A phenylalanine projects from a helix of the UPF0145 protein PERMA_0324 of Persephonella marina, offering its ring to a binder. It belongs to a largely hydrophobic site that spans helices and strands and is bordered by arginines.

Target sequence: MIITTTDFIEGKKIRDYKGVVSKEAVIGVNIIRDVFAKVRDIVGGRSAAYEKELTNARNQILEELKEEARNLGANAVIGINFSYEMYQSMLLVSVWGTAVVVE

Starting minibinder, 92 residues: SNIEEAVEELEEEMEFYLDVLEAAEGSPDAEFILQLVKLGYAGDVMEILEAIGFNDEELAQNFYEKLSKAKDMDEFEEVVEEFLEALAEANQ

Modelled complex:
């Protein structure tokens, strides 16, 4: 399934608009601090592994977003956007987009 | 003093997080990583200030509010440096 931040997919036509899809995750400060403790252990290594530790929650909600779009009968999600908001001791991560059928 | 040691520790934490932010520049994850860094550093500040019994709630809340509004690495650094300077001055 194609996902993009643009409102179109080059070389394809939008045949149908299936609706808005969205997903949220909440990340507590304790979890984030545990992650950064691990990052400190590997920062000198400069490996993609620490980036993966930091971004896994975002990637998970993207997979959930794609699944929601598939359940609507879409084959793409356009206009993807993220929102990150701190509330006290947690981070709310939101993602949304428009589920479409392209051809 | 306890405050001087806290400032030194928080300055080292700032440098670590700045290294993380610099490594994330140009990444599609840079905005997400910035928000993780902000929350992680705020948590470090909360823990260290609690450990030394720091009671200036207004100074701390002003910092957390400014930190939540920082939009990039430069603003993160500015907000943290301003806070650490104010914290050092509060020690007298």
């Amino acid at each position: 399934m194609i996902i993009t931040t643009t409102d179109f997919i080059e070389g394809k036509k939008i045949r149908d608009y299936k609706g808005v899809v969205s997903k949220e995750a909440v990340i507590g400060v304790n979890i984030i601090r545990d992650v950064f403790a691990k990052v400190r252990d590997i920062v000198g290594g400069r490996s993609a592994a620490y980036e993966k530790e930091l971004t896994n929650a975002r990637n998970q909600i993207l997979e959930e977003l794609k699944e929601e779009a598939r359940n609507l009968g879409a084959n793409a999600v356009i206009g993807i956007n993220f929102s990150y908001e701190m509330y006290q001791s947690m981070l709310l991560v939101s993602v949304w987009g428009t589920a479409v059928v392209v051809e | 003093s306890n405050i001087e040691e806290a400032v030194e520790e928080l300055e080292e934490e700032m440098e670590f997080y700045l290294d993380v932010l610099e490594a994330a520049e140009g990444s599609p994850d840079a905005e997400f990583i910035l928000q993780l860094v902000k929350l992680g550093y705020a948590g470090d500040v909360m823990e260290i200030l609690e450990a030394i019994g720091f009671n200036d709630e207004e100074l701390a809340q002003n910092f957390y509010e400014k930190l939540s509004k920082a939009k990039d690495m430069d603003e993160f650094e500015e907000v943290v440096e301003e806070f650490l300077e104010a914290l050092a001055e509060a020690n007298q």

All structures and binding changes here were predicted by computation, not measured in the laboratory.

Initially, binder helix 1 covered that phenylalanine, Phe36, while helix 2 reached across to target Tyr84 and Met86. Each variant mutated the incumbent, the best binder so far.

## Variant 1

Introducing tyrosine 17 to glutamate, glutamine 35 to valine and glycine 40 to tryptophan gave far looser predicted binding. Binder Tyr17 had rested on target Phe36, Gln35 on target Tyr84 and Leu91, and Gly40 had grazed target Ile32 and Arg33. No reliable complex emerged, perhaps because a charge met the ring or tryptophan lacked room.

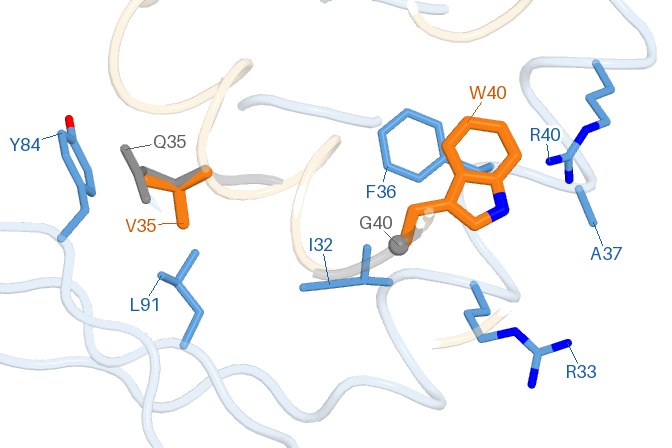
Glycine 40 to tryptophan and glutamine 35 to valine laid onto the incumbent's pose, with old side chains gray, new ones orange, and target residues including Ile32 and Tyr84 blue. Dashes in these pictures mark polar contacts in a single prediction; the text counts only contacts that most of the models share.

## Variant 2

For phenylalanine 16 to tyrosine with valine 20 to glutamate, predicted binding went sharply downward. Binder Phe16 had contacted target Phe36, Val39 and Arg40, and Val20 had brushed target Phe36 and Leu54. The binder could not be placed confidently, plausibly because polar groups are costly to bury here.

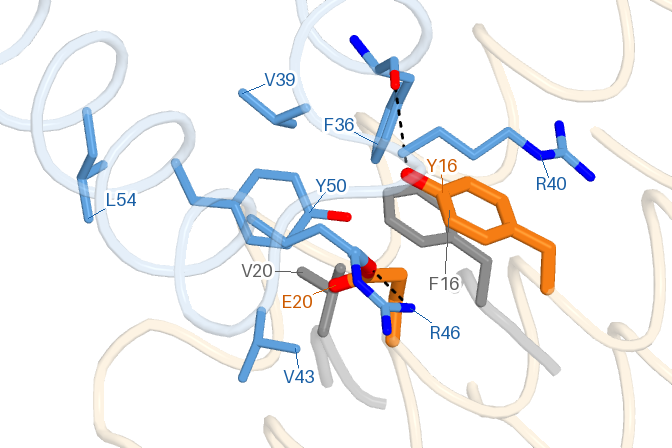
Phenylalanine 16 to tyrosine and valine 20 to glutamate, with target Phe36, Val39 and Leu54.

## Variant 3

The binder bearing alanine 42 to valine and asparagine 55 to aspartate was predicted to stick better than the incumbent, and replaced it. Unlike alanine, Val42 on helix 2 just reached target Met86 and Gln88, while loop position 55 stayed out of contact. Valine may have extended the interface, although neither mutation was tested alone.

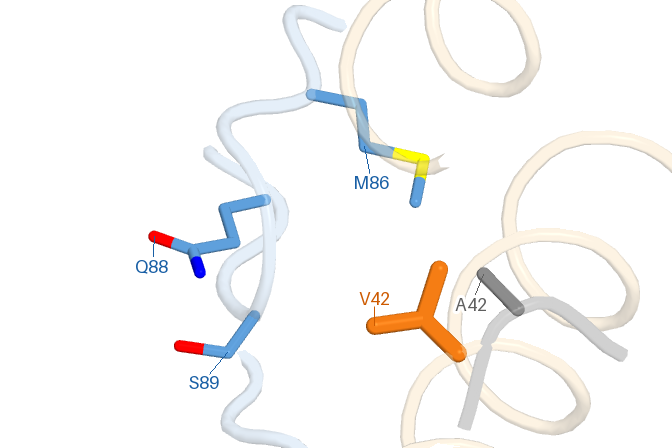
Alanine 42 to valine, with target Met86, Gln88 and Ser89.

## Variant 4

With valine 37 to tyrosine and serine 68 to methionine, the modelled interaction was greatly weakened. Binder Val37 had touched target Phe36, and Ser68 on helix 3 had touched target Met86. Larger side chains may have crowded these contacts, but no dependable pose remained to inspect.

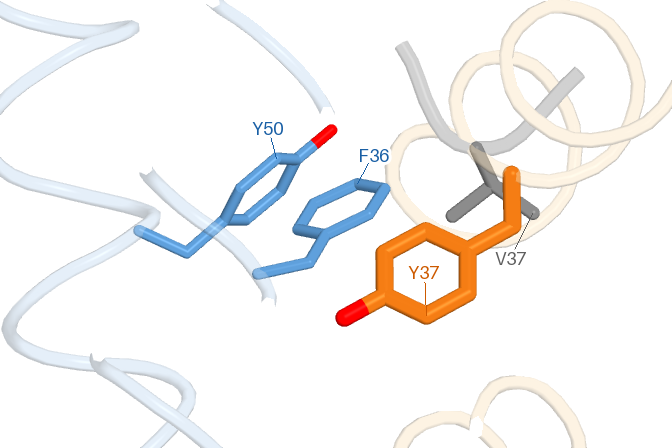
Valine 37 to tyrosine, with target Phe36 and Tyr50.

## Variant 5

Leucine 39 to alanine, aspartate 44 to tyrosine and aspartate 74 to glutamate amounted to a predicted gain, and were carried forward. Binder Ala39 kept target Met86 and Ser89 but gave up Ile27, Val29, Ile32 and Met90. Binder Asp44 had by then paired with target Arg40, whereas tyrosine had no steady partner; position 74 had none before or after. Shrinking residue 39 may have let the helices settle, since binder Val42 now leaned on target Gln88 and Ser89, and binder Ala23 on target Tyr50.

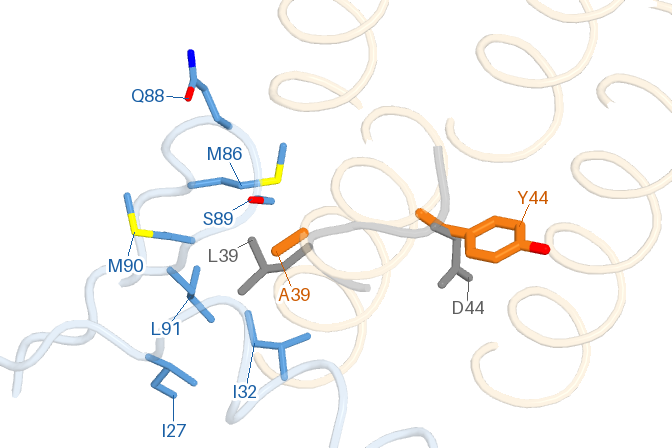
Leucine 39 to alanine and aspartate 44 to tyrosine, with target Ile32, Met86 and Ser89.

## Variant 6

According to the prediction, the variant with tyrosine 17 to leucine and aspartate 29 to alanine bound better, and it became the incumbent. Binder Leu17 still covered target Phe36, while loop residue 29 surrendered its salt bridge to target Arg58. New contacts joined binder Val20, Ala23 and Phe32 to target Leu54, Arg46 and Val93, respectively. Closer packing may have outweighed the lost charge pair.

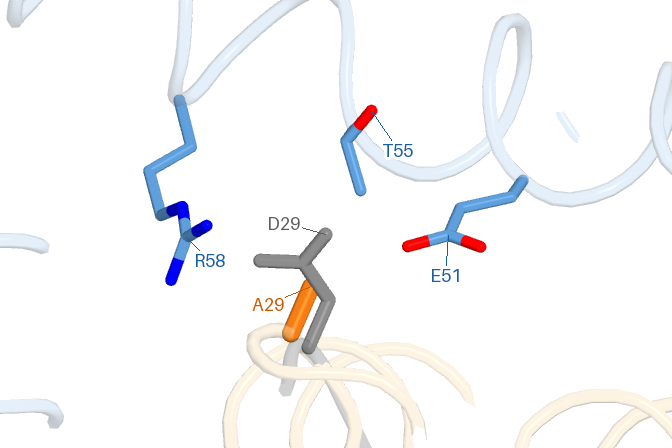
Aspartate 29 to alanine, with target Glu51, Thr55 and Arg58.

## Variant 7

Introducing valine 20 to lysine and methionine 46 to leucine produced much looser predicted binding. Binder Lys20 left target Leu54 to hydrogen-bond with the backbone of target Ile42, and binder residue 46 lost target Gln88. The pose shifted and binder Phe16 parted from target Phe36, suggesting that the charge unseated helix 1.

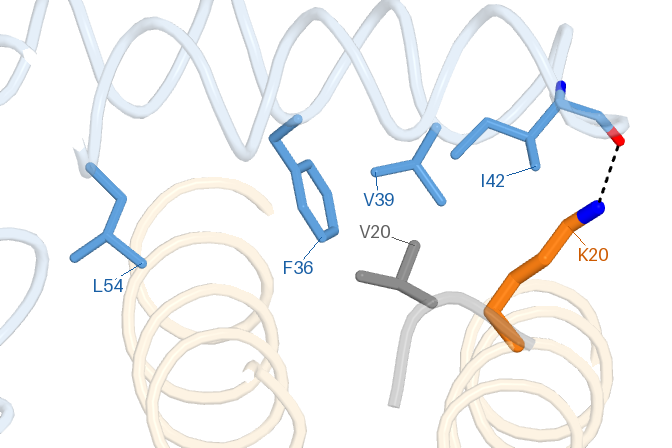
Valine 20 to lysine, with target Phe36, Ile42 and Leu54.

## Variant 8

For glutamate 22 to arginine with alanine 39 to isoleucine, the predicted direction was steeply downward. The charge reversal removed a salt bridge to target Arg46. Binder Ile39 reached more of the target, including Val29 and Ile32, yet helix 1 lost contacts with target Tyr50 and Leu54. Either repulsion or added bulk could have displaced it.

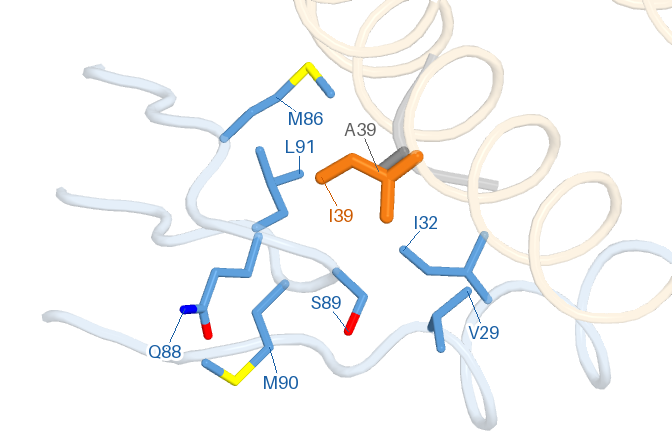
Alanine 39 to isoleucine, with target Val29, Ile32 and Met86.

## Variant 9

The binder bearing alanine 23 to leucine and phenylalanine 32 to isoleucine was expected to stick far worse than the incumbent. Binder Ala23 had fitted against target Arg46 and Tyr50, and binder Phe32 among target Ile27, Thr55, Arg58, Tyr84, Leu91 and Val93. The pose became uncertain; leucine may have been too large, or isoleucine unable to fill the ring's pocket.

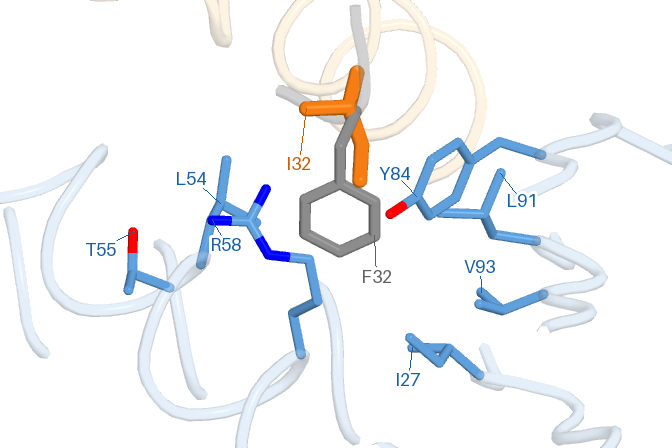
Phenylalanine 32 to isoleucine, with target Ile27, Tyr84 and Val93.

## Variant 10

With alanine 29 to aspartate and valine 42 to alanine, both reversions, the modelled interaction was weakened. The salt bridge to target Arg58 returned, but binder Ala42 only skimmed target Met86, Gln88 and Ser89, and binder Phe32 lost target Val93. Packing again seemed to matter more than this bridge.

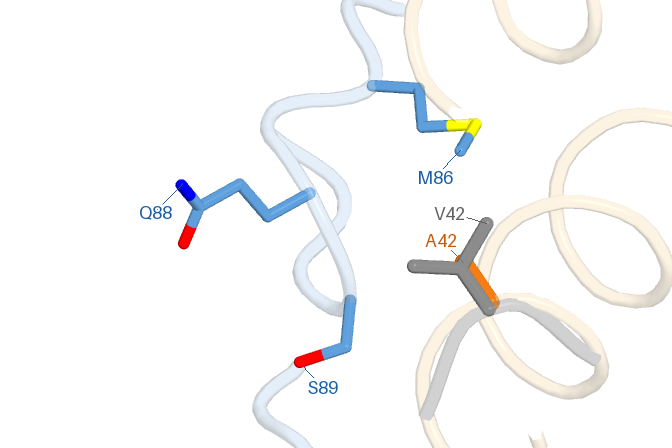
Valine 42 to alanine, with target Met86, Gln88 and Ser89.

## Variant 11

Serine 27 to leucine with glycine 43 to tyrosine was a predicted loss for binding. Binder loop residue 27 traded its hydrogen bond to target Glu51 for simple contact. Binder Tyr43 reached target Val29 and Arg33, but binder Phe16 and Leu36 lost target Phe36 and Ile32, respectively, as though the added bulk propped the interface open.

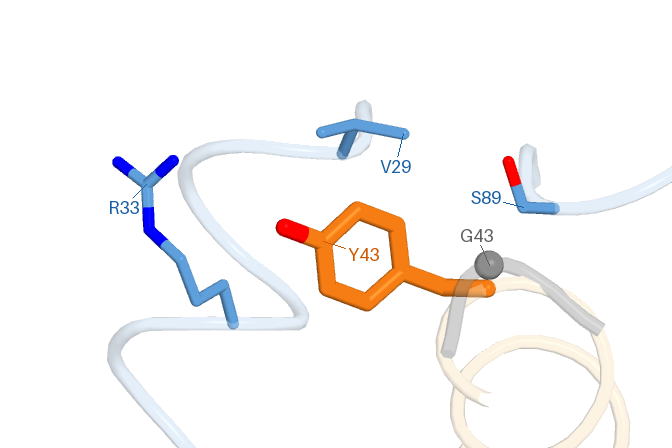
Glycine 43 to tyrosine, with target Val29, Arg33 and Ser89.

## Variant 12

By prediction, the variant with aspartate 19 to leucine, glutamine 35 to arginine and glutamate 47 to valine bound far worse. Binder Asp19 had lacked a steady partner, and Glu47 had only grazed target Arg33. With no trustworthy pose, suspicion fell on binder Arg35, a long, charged side chain where glutamine had met target Tyr84 and Leu91.

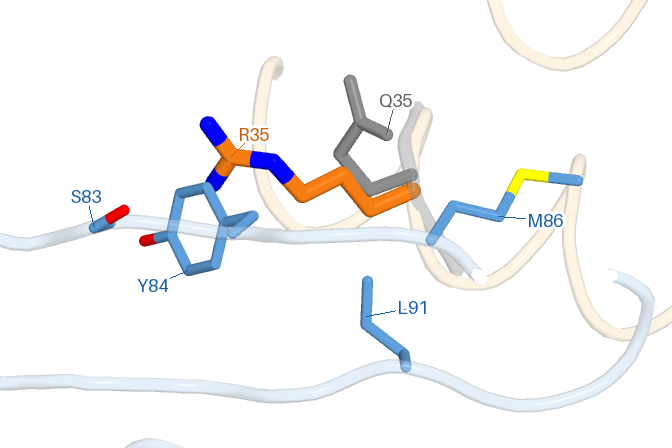
Glutamine 35 to arginine laid onto the incumbent's pose, with target Tyr84, Met86 and Leu91.

## Variant 13

Introducing glutamate 13 to isoleucine, serine 27 to aspartate and isoleucine 33 to methionine greatly loosened predicted binding, leaving the complex unresolved. Binder Ile13 could not keep the salt bridge to target Arg40, and Asp27 might have repelled target Glu51. Methionine also replaced a branched side chain seated on target Leu54 and Thr55. Any of these could have contributed.

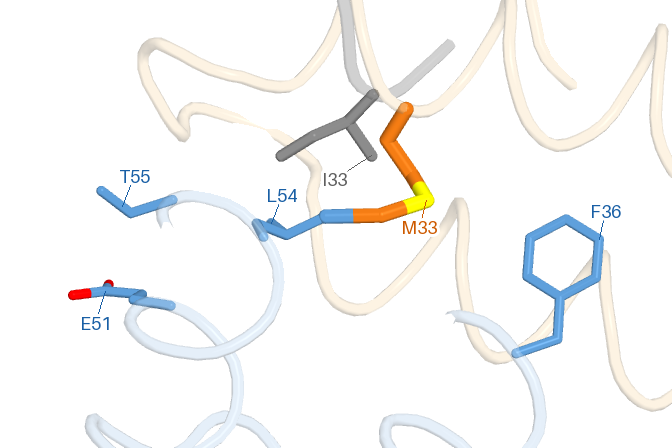
Isoleucine 33 to methionine, with target Leu54 and Thr55.

## Variant 14

For glutamate 31 to lysine with valine 42 to glutamine, computed binding fell steeply. Binder Lys31 largely withdrew from target Tyr84, and Gln42 kept target Met86 but not Gln88 or Ser89. Helix 2 apparently lost purchase on both the target's strand and its neighboring loop.

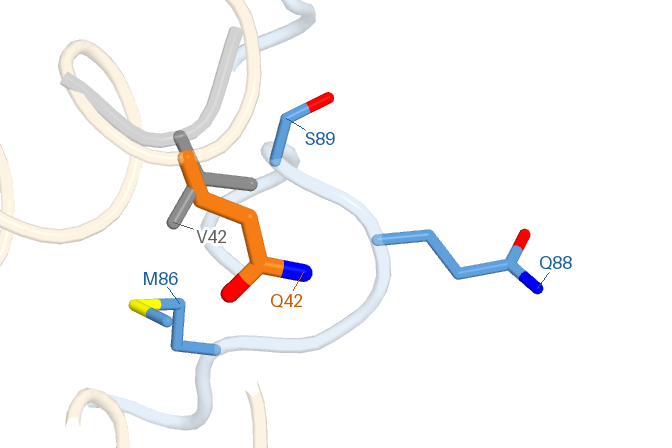
Valine 42 to glutamine, with target Met86, Gln88 and Ser89.

## Variant 15

The binder bearing glutamate 31 to asparagine and glutamate 47 to tyrosine was predicted to stick far worse, and found no convincing placement. Binder Glu31 had lain against target Tyr84, and Glu47 near target Arg33. These modest contacts did not explain so large a loss, though removing negative charge near arginines may have mattered.

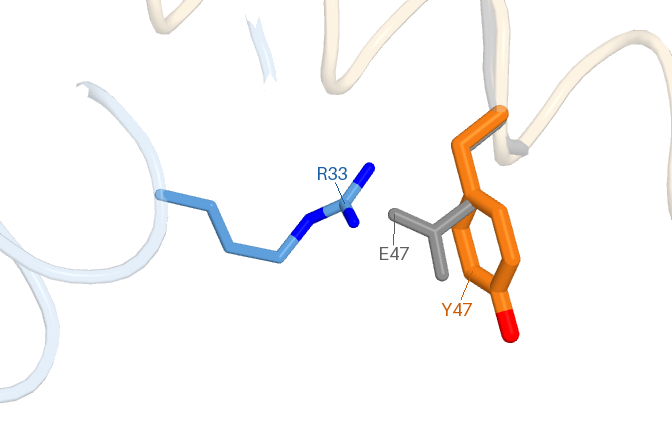
Glutamate 47 to tyrosine laid onto the incumbent's pose, with target Arg33.

## Variant 16

With glutamate 25 to lysine and glutamine 35 to asparagine, the modelled interaction was roughly preserved, and the incumbent stayed. Binder loop position 25 made no steady contact either way. Binder Asn35 still met target Tyr84 and Leu91, suggesting that a shorter neutral amide sufficed.

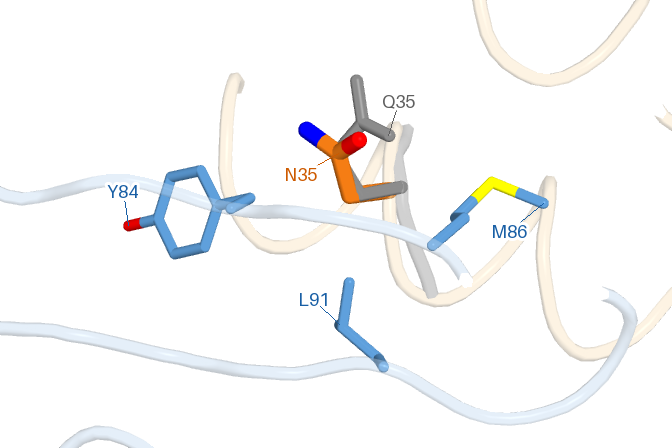
Glutamine 35 to asparagine, with target Tyr84, Met86 and Leu91.

## Variant 17

Isoleucine 33 to leucine with leucine 36 to valine was a large predicted loss. Binder residue 33 exchanged target Thr55 for Tyr50, and binder residue 36 exchanged target Phe36 for Val35. Binder Phe16 also lost target Phe36. Both replacements were hydrophobic, so shape was the likely cause.

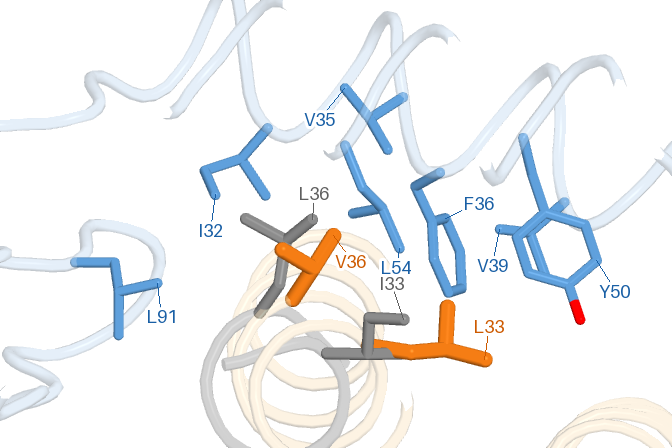
Leucine 36 to valine and isoleucine 33 to leucine, with target Ile32, Phe36 and Leu54.

## What the predictions favored

Variant 6 was the best overall, predicted to bind far better than the start. It carried Leu17, Ala29, Ala39, Val42, Tyr44, Asp55 and Glu74.

Final sequence: SNIEEAVEELEEEMEFLLDVLEAAEGSPAAEFILQLVKAGYVGYVMEILEAIGFDDEELAQNFYEKLSKAKDMEEFEEVVEEFLEALAEANQ

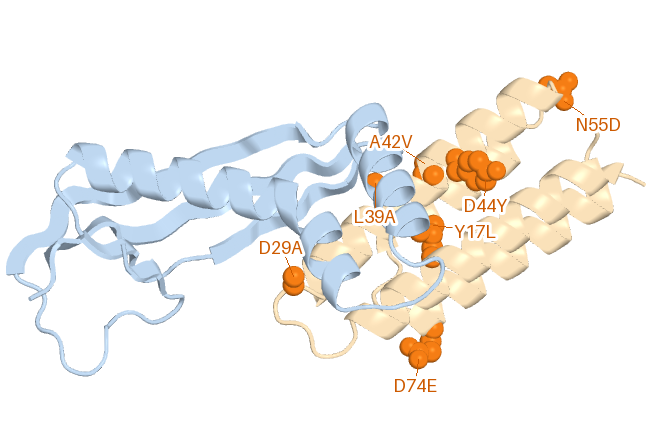
The final complex, with the target pale blue, the binder pale orange and side chains that differ from the start as orange spheres.

The predictions favored a closely fitted hydrophobic face: binder Phe16, Leu17, Leu36 and Val37 around target Phe36, binder Val20 and Ile33 on target Leu54, and an aromatic ring at binder position 32 beside target Tyr84. Toward target Met86, they favored a neutral amide at binder position 35, a small residue at 39 and valine at 42. At the rim, binder Glu13, Glu22 and Ser27 complemented target Arg40, Arg46 and Glu51, respectively, and binder Glu31 lay against target Tyr84, whereas the salt bridge to target Arg58 appeared dispensable.

Because mutations came in groups, these individual preferences remained inferences. The predictions argued against charge at binder positions 20 and 35, bulk at 23, 37, 40 and 43, removal of the rim glutamates, and even conservative reshaping at 33 and 36.